Client: An arginine sits in a loop at the edge of this site, on an SseB N-terminal domain-containing protein from Bacillota. How does my minibinder meet it?

Target: MEFNKPVSNPMMVGSIELLKAEDTPEHRQMFLDELQKAKFLSPVVIDPVPVPDENGRVTIARDAKVQFPMLSTEDGRKFFMAFTDWTELKRWRDEENQQTFAMNFDDYAGMLLRKDAQGNISPALGFVINPFGGNIVVTREMVASMISAKLKAAGRPVPPAPGTPGAPTQPKQQ

Starting binder: MEEKEPYLEAKISLSPDGKAVIVDITPKNMPPGEKRRARFSGLFEALRYLLEASQEKGLDLVLQEN

Folding the sequences together gives this model.
Amino acid sequence: MEFNKPVSNPMMVGSIELLKAEDTPEHRQMFLDELQKAKFLSPVVIDPVPVPDENGRVTIARDAKVQFPMLSTEDGRKFFMAFTDWTELKRWRDEENQQTFAMNFDDYAGMLLRKDAQGNISPALGFVINPFGGNIVVTREMVASMISAKLKAAGRPVPPAPGTPGAPTQPKQQ
Amino acid sequence: MEEKEPYLEAKISLSPDGKAVIVDITPKNMPPGEKRRARFSGLFEALRYLLEASQEKGLDLVLQEN
């Protein structure tokens, strides 16, 4: 995997700033609308590390393991990370060769809601956008509600609500 | 004598409307195999599909940069 291309989310960043300045129904709706459009950087760990060749092709080994790092709050709740740009990611970790995937809302929904082969779901209670900047938590419950709304609008069956609500306690500021 | 090692060539692209991720898998350096094409709502499920194909066949994945 070569270095990932930069992403830019000016409308998502703007919606976060508006929401933090004043929490109104209009600003909340703008945030939710932009959340459906944004492409975030998610850190990823691929072992063994993929290396691009001289032609730009990347080889992932047949036995590679892929993991998405999580942040923990002081009370032990875990969240996936979503960064609007490399500047935000570097507030978390500024390392050479940091690998990322560009991930949209549906990707985070899949990571949070999909069961593995043993029937288990992720221990993460949601994801945090720009945890060392604007610091907006999107809980598993919010994700499930948004997916249900999308399925209902498309005329598809709505799955039962997931179990534990993720009560939003803001992570500490940097 | 040099033999080319078999692998799975993978192409990841967007659907024409930009709403889906398309994955194409082509076996390379081996007898002609069935090409596979799949559609996903996002990159996570596409990557999972690719990794499962790689593990099932015991072959490395080679991704083309676009």
């Amino acid at each position: 995997m070569e270095f990932n291309k930069p992403v830019s989310n000016p409308m998502m960043v703007g919606s976060i700033e508006l929401l933090k300045a004043e929490d109104t129904p209009e600003h909340r709706q703008m945030f939710l609308d932009e959340l459906q459009k944004a492409k975030f950087l998610s850190p990823v760990v691929i072992d063994p590390v993929p290396v691009p060749d001289e032609n730009g092709r990347v080889t992932i080994a047949r036995d590679a393991k892929v993991q998405f790092p999580m942040l923990s709050t002081e009370d032990g709740r875990k969240f996936f990370m979503a960064f609007t740009d490399w500047t935000e990611l570097k507030r978390w970790r500024d390392e050479e060769n940091q690998q990322t995937f560009a991930m949209n809302f549906d990707d985070y929904a899949g990571m949070l809601l999909r069961k593995d082969a043993q029937g288990n779901i992720s221990p993460a209670l949601g994801f945090v956008i720009n945890p060392f900047g604007g610091n907006i938590v999107v809980t598993r419950e919010m994700v499930a509600s948004m997916i249900s709304a999308k399925l209902k609008a498309a005329g598809r069956p709505v799955p039962p609500a997931p179990g534990t609500p993720g009560a939003p306690t803001q992570p500490k500021q940097q | 004598m040099e033999e080319k090692e078999p692998y799975l060539e993978a192409k990841i692209s967007l659907s024409p409307d930009g709403k889906a991720v398309i994955v194409d898998i082509t076996p390379k350096n081996m007898p002609p195999g069935e090409k596979r094409r799949a559609r996903f709502s996002g990159l996570f499920e596409a990557l999972r599909y690719l990794l499962e194909a790689s593990q099932e066949k015991g072959l490395d994945l080679v991704l083309q940069e676009n």

Consultant: That is target R62, which forms salt bridges with binder E5 and D60. The binder's fourth strand pairs with the target backbone at V58 and I60, while its helix covers target F101. Every structure and every shift in binding here is computed, with no measurement to confirm it. Each mutant is compared with the parent, the best design so far.

Client: Take L61->F. Binder L61 shares a backbone hydrogen bond with target I60.

Consultant: Predicted affinity falls sharply, and no reliable complex emerges. Phenylalanine has the same backbone, so its bulk may be disturbing the strand pairing.

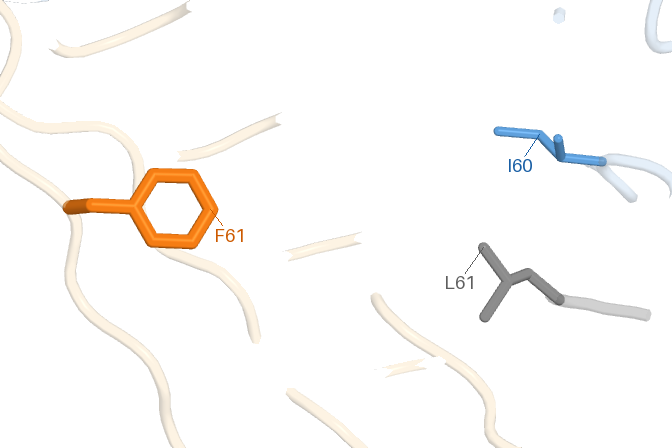
L61->F on the parent's pose near target I60, with the old side chain gray, the new one orange and the target blue. The close-ups each come from a single predicted structure, whose polar contacts are dashed; only those that persist from model to model count as bonds in the text.

Client: What about E5->R/L59->Y/E65->A? E5 pairs with target R62, L59 grazes it, and E65 brushes target G56 and V58.

Consultant: Predicted affinity falls, with the binding mode uncertain. Facing one arginine with another could cause repulsion, but the three changes cannot be separated.

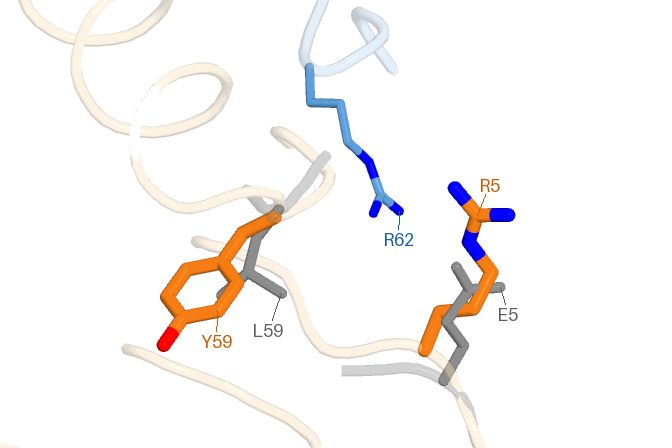
E5->R and L59->Y on the parent's pose, beside target R62.

Client: And L63->D? The leucine's backbone bonds to target V58, and it rests against target I60.

Consultant: There is a steep fall in predicted affinity, and the model cannot place the binder with confidence. A charge probably sits badly against nonpolar I60.

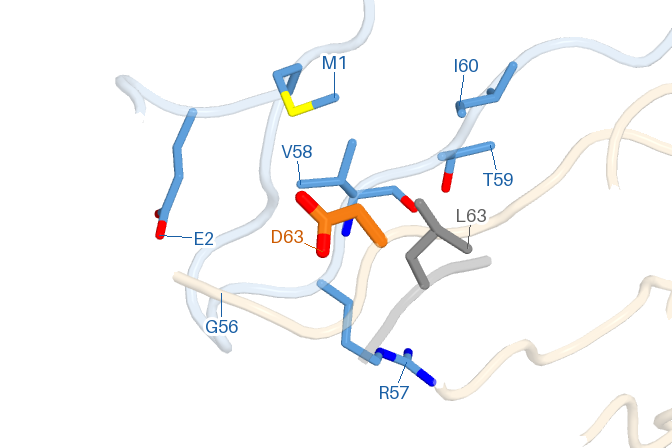
L63->D on the parent's pose, near target V58 and I60.

Client: Suppose that same leucine changes as L63->F.

Consultant: Predicted affinity holds level. Phenylalanine keeps both contacts, though binder S41 leaves target D106. The position seems to need hydrophobic character more than an exact shape.

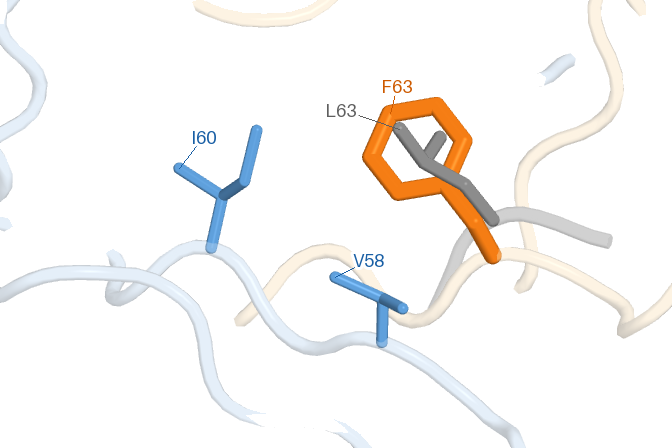
L63->F with target V58 and I60.

Client: How about E65->N, where the glutamate only skims target G56 and V58?

Consultant: It leaves predicted affinity about the same. Asparagine brushes target G56 and R57, so one marginal contact apparently replaces another. The starting design stays the parent.

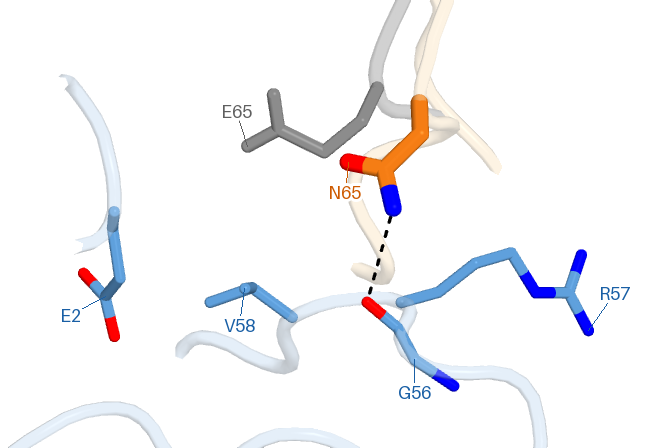
E65->N near target G56, R57 and V58.

Client: Consider F44->N. This helix residue lies against target F68, D107, G110 and M111, with a backbone hydrogen bond to D107.

Consultant: Predicted affinity rises, making this the parent. The binder shifts, and N44 hydrogen-bonds to target N4 and T100 while touching F101 and A102. Binder L14 and V21 now meet target F3, although binder E45 loses its salt bridge to target R114. The smaller, polar side chain may permit a seating that engages the target's N-terminus.

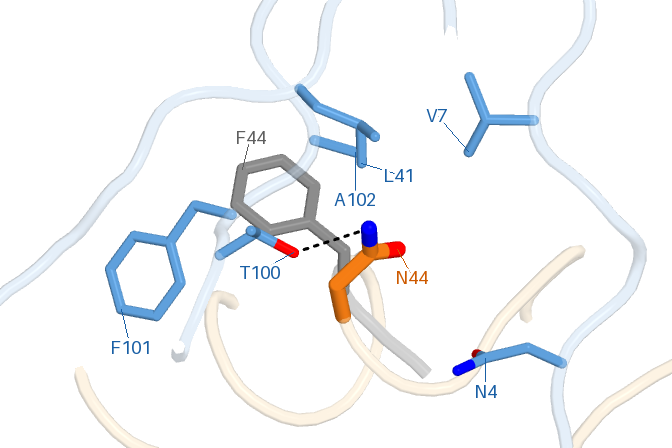
F44->N, with the old binder overlaid on the new pose, near target N4, T100, F101 and A102.

Client: What does V62->F do? The binder's valine nestles against target R57 and T59.

Consultant: Predicted affinity falls a long way, with no dependable pose. The ring may be too large to fit beside the paired strands.

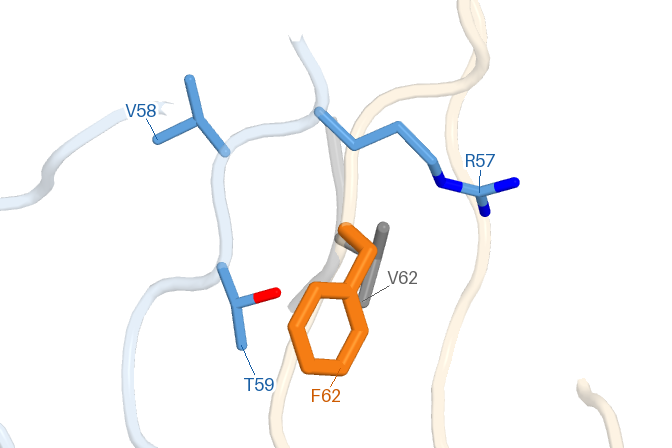
V62->F on the parent's pose, beside target R57, V58 and T59.

Client: Try I12->Y/N44->Y/V62->N. I12 touches target F3, N44 sits by target N4 and T100 through A102, and V62 meets target R57 and T59.

Consultant: Predicted affinity hardly moves, and the parent stays. The pose shifts, with Y44 on the target patch F44 once occupied, suggesting that an aromatic here favors that seating. Y12 bonds to the backbone of target M1 and E2, and N62 to target T59, but binder L14 and V21 leave target F3. Gains and losses may cancel.

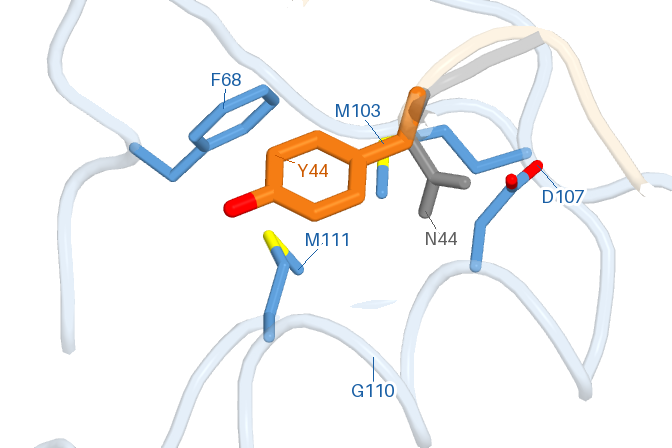
N44->Y, with the old binder overlaid on the new pose, near target F68, D107, G110 and M111.

Client: And D60->E? The aspartate forms a salt bridge with target R62 and a hydrogen bond to its backbone.

Consultant: Predicted affinity falls heavily, and no convincing complex forms. The charge is unchanged, so the extra carbon probably spoils the geometry for gripping both side chain and backbone.

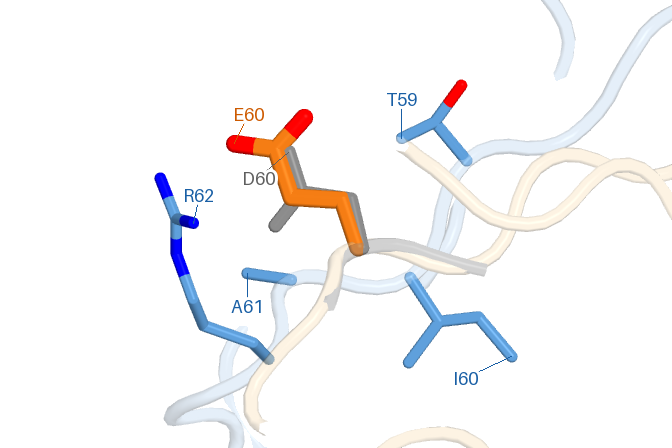
D60->E on the parent's pose, beside target T59 through R62.

Client: What of L14->E/S41->E/Q55->R? L14 lies on target F3, S41 grazes target K5, and Q55 bonds to the backbone of target A64.

Consultant: Together they bring a rise in predicted affinity and become the parent. E14 keeps the F3 contact and pairs with target K5, E41 pairs with target K39, and R55 retains the A64 bond. Matching the lysines with acids plausibly outweighs the hydrogen bonds lost to target N4 and T100, though no single change can take credit.

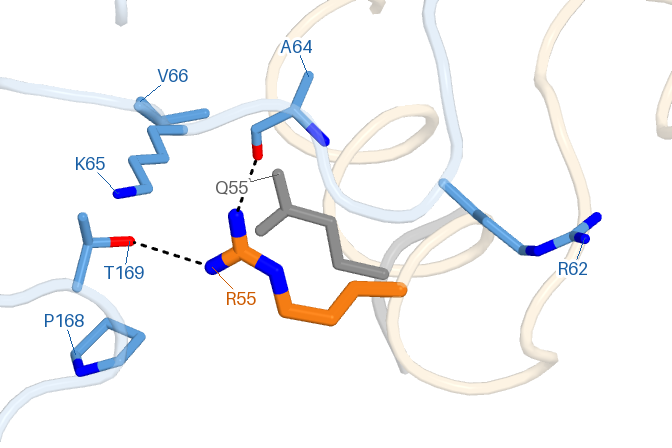
Q55->R near target R62, A64, K65 and V66.

Client: Take S13->I/L51->Y/R55->I. S13 is just within reach of target F3, L51 sits against target I60 and F101, and R55 has that A64 bond.

Consultant: Predicted affinity falls far, and the placement is unreliable. Tyrosine could crowd the hydrophobic contact, and isoleucine's side chain cannot bond to A64, but the cause is unresolved.

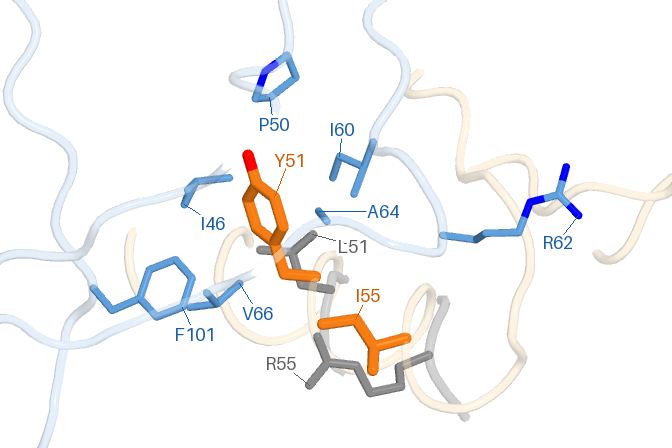
L51->Y and R55->I among target I46, I60, A64, V66 and F101.

Client: How does D60->E fare in the current parent, where the aspartate still holds target R62?

Consultant: Again predicted affinity falls sharply, without a trustworthy pose. The apparent need for the shorter acid survives the changes elsewhere.

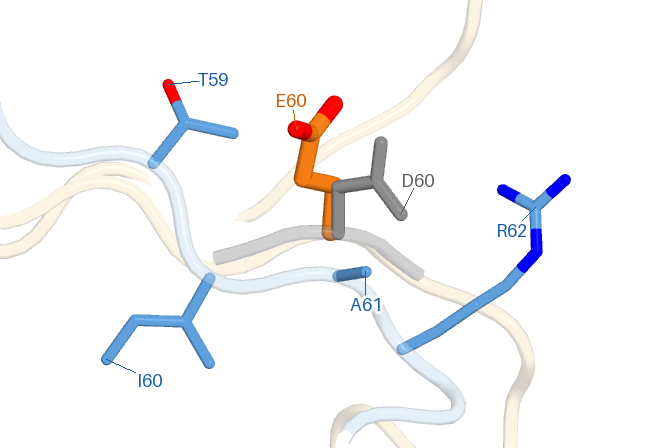
D60->E on the current parent's pose, near target A61 and R62.

Client: And V21->I/Y49->F/D60->E? V21 skims target F3 and K5, Y49 has no consistent partner, and D60 binds target R62.

Consultant: The fall in predicted affinity is large, with no settled complex. D60->E does as much alone, so this says little about the other two.

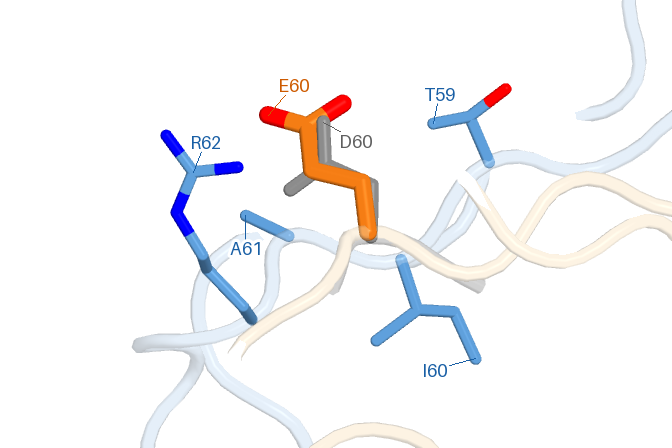
D60->E from the triple mutant, on the parent's pose near target R62.

Client: Consider E45->Q. In this parent, the glutamate pairs with target K39 and touches target A102.

Consultant: Predicted affinity rises, and this mutant takes over as parent. Q45 keeps the A102 contact without the salt bridge, while binder L51 gains target I46. Binder E41 already pairs with K39, so a second acid may be redundant and costly to shield from water.

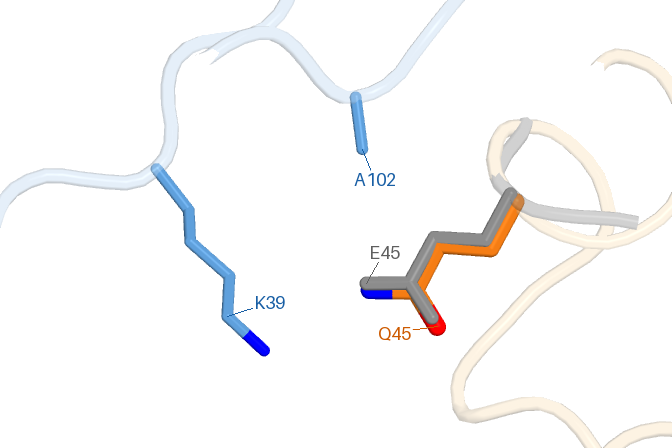
E45->Q with target K39 and A102.

Client: What about E65->R, now that the glutamate rests on target F3?

Consultant: Here predicted affinity falls, so the parent stays. Arginine still lies against F3, and the contacts do not explain the loss.

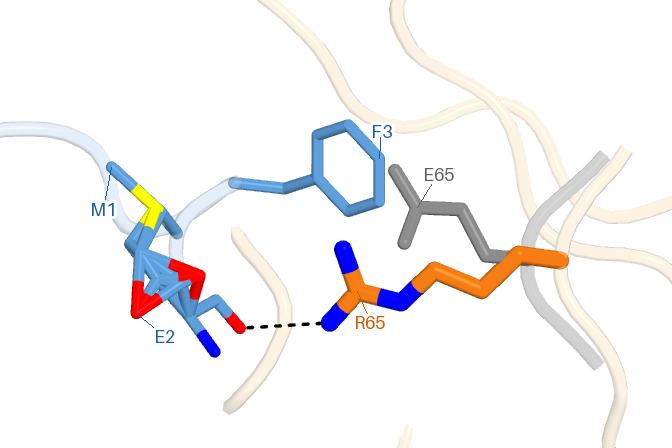
E65->R near target M1, E2 and F3.

Client: And R48->Y? The arginine lies along target F101, bonds to the backbone of A102 and forms a salt bridge with D107.

Consultant: Predicted affinity falls steeply. Tyrosine touches target F68, F101 and D107, but both polar links vanish. Binder I12 also leaves target F3, and E14 leaves target K5. Ring packing seems a poor substitute for arginine's charge and hydrogen bonding.

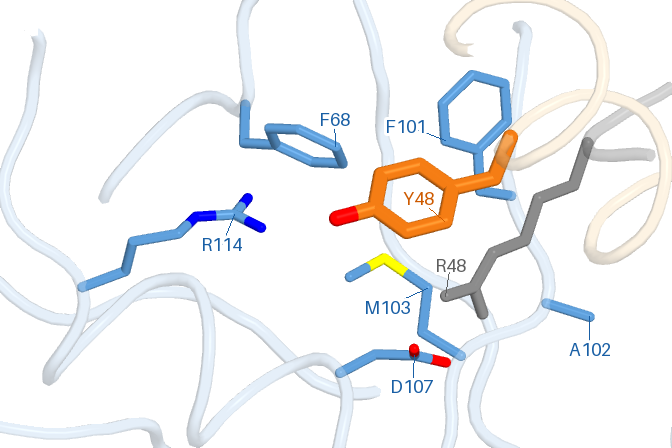
R48->Y among target F68, F101, A102 and D107.

Client: How about G42->I? This loop glycine only brushes target F3 and K5.

Consultant: A large fall in predicted affinity follows. Isoleucine meets F3, but the binder shifts, with its F40 and N44 reaching target N97 and Q99. Its I12 and E14 again lose target F3 and K5. The loop probably needs glycine's small size or flexibility.

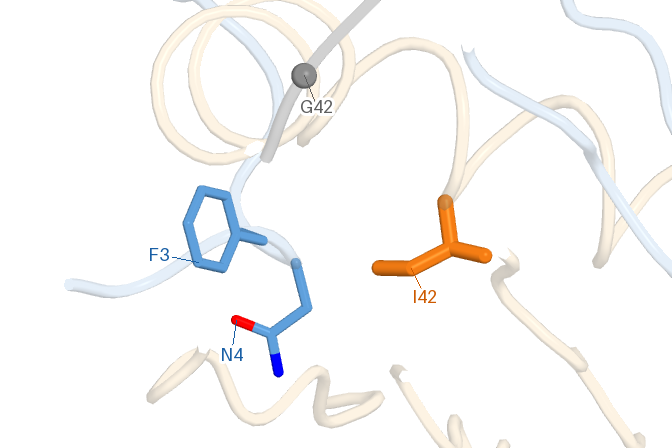
G42->I, with the old binder overlaid on the new pose, beside target F3 and N4.

Client: Which design comes out best overall?

Consultant: The one carrying L14->E/S41->E/F44->N/E45->Q/Q55->R. Its predicted affinity is far above the start's, and its interface is modelled with confidence.

Final binder: MEEKEPYLEAKISESPDGKAVIVDITPKNMPPGEKRRARFEGLNQALRYLLEASREKGLDLVLQEN

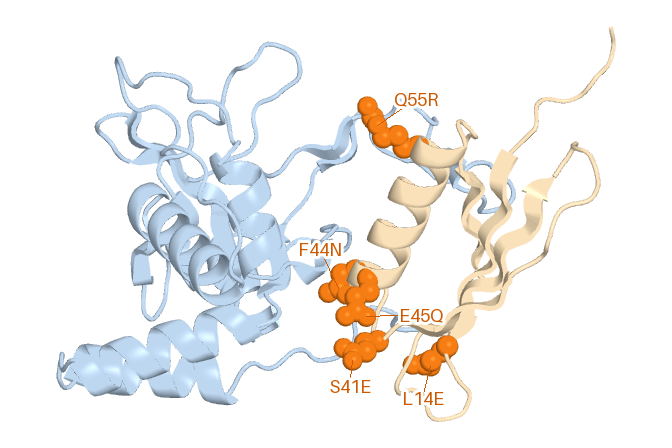
The final complex, with the target pale blue, the binder pale orange and side chains that differ from the start as orange spheres.

Client: So what does this target want from a binder?

Consultant: The predictions favor a strand paired with target V58 and I60, with leucine at binder 61, a compact residue at 62 and a hydrophobic one at 63. Target R62 is best met by aspartate at binder 60, supported by E5. On the binder's helix, they favor leucines at 47 and 51 over target F101, arginine at 48 for target A102 and D107, and neutral amides at 44 and 45. Binder I12, V21 and L43 cover target F3, while acids at 14 and 41 suit target K5 and K39, though those arrive together with R55.

In the binder, the predictions argue against phenylalanine at 61 or 62, aspartate at 63, glutamate at 60, tyrosine at 48, arginine at 65 and a bulky replacement for G42.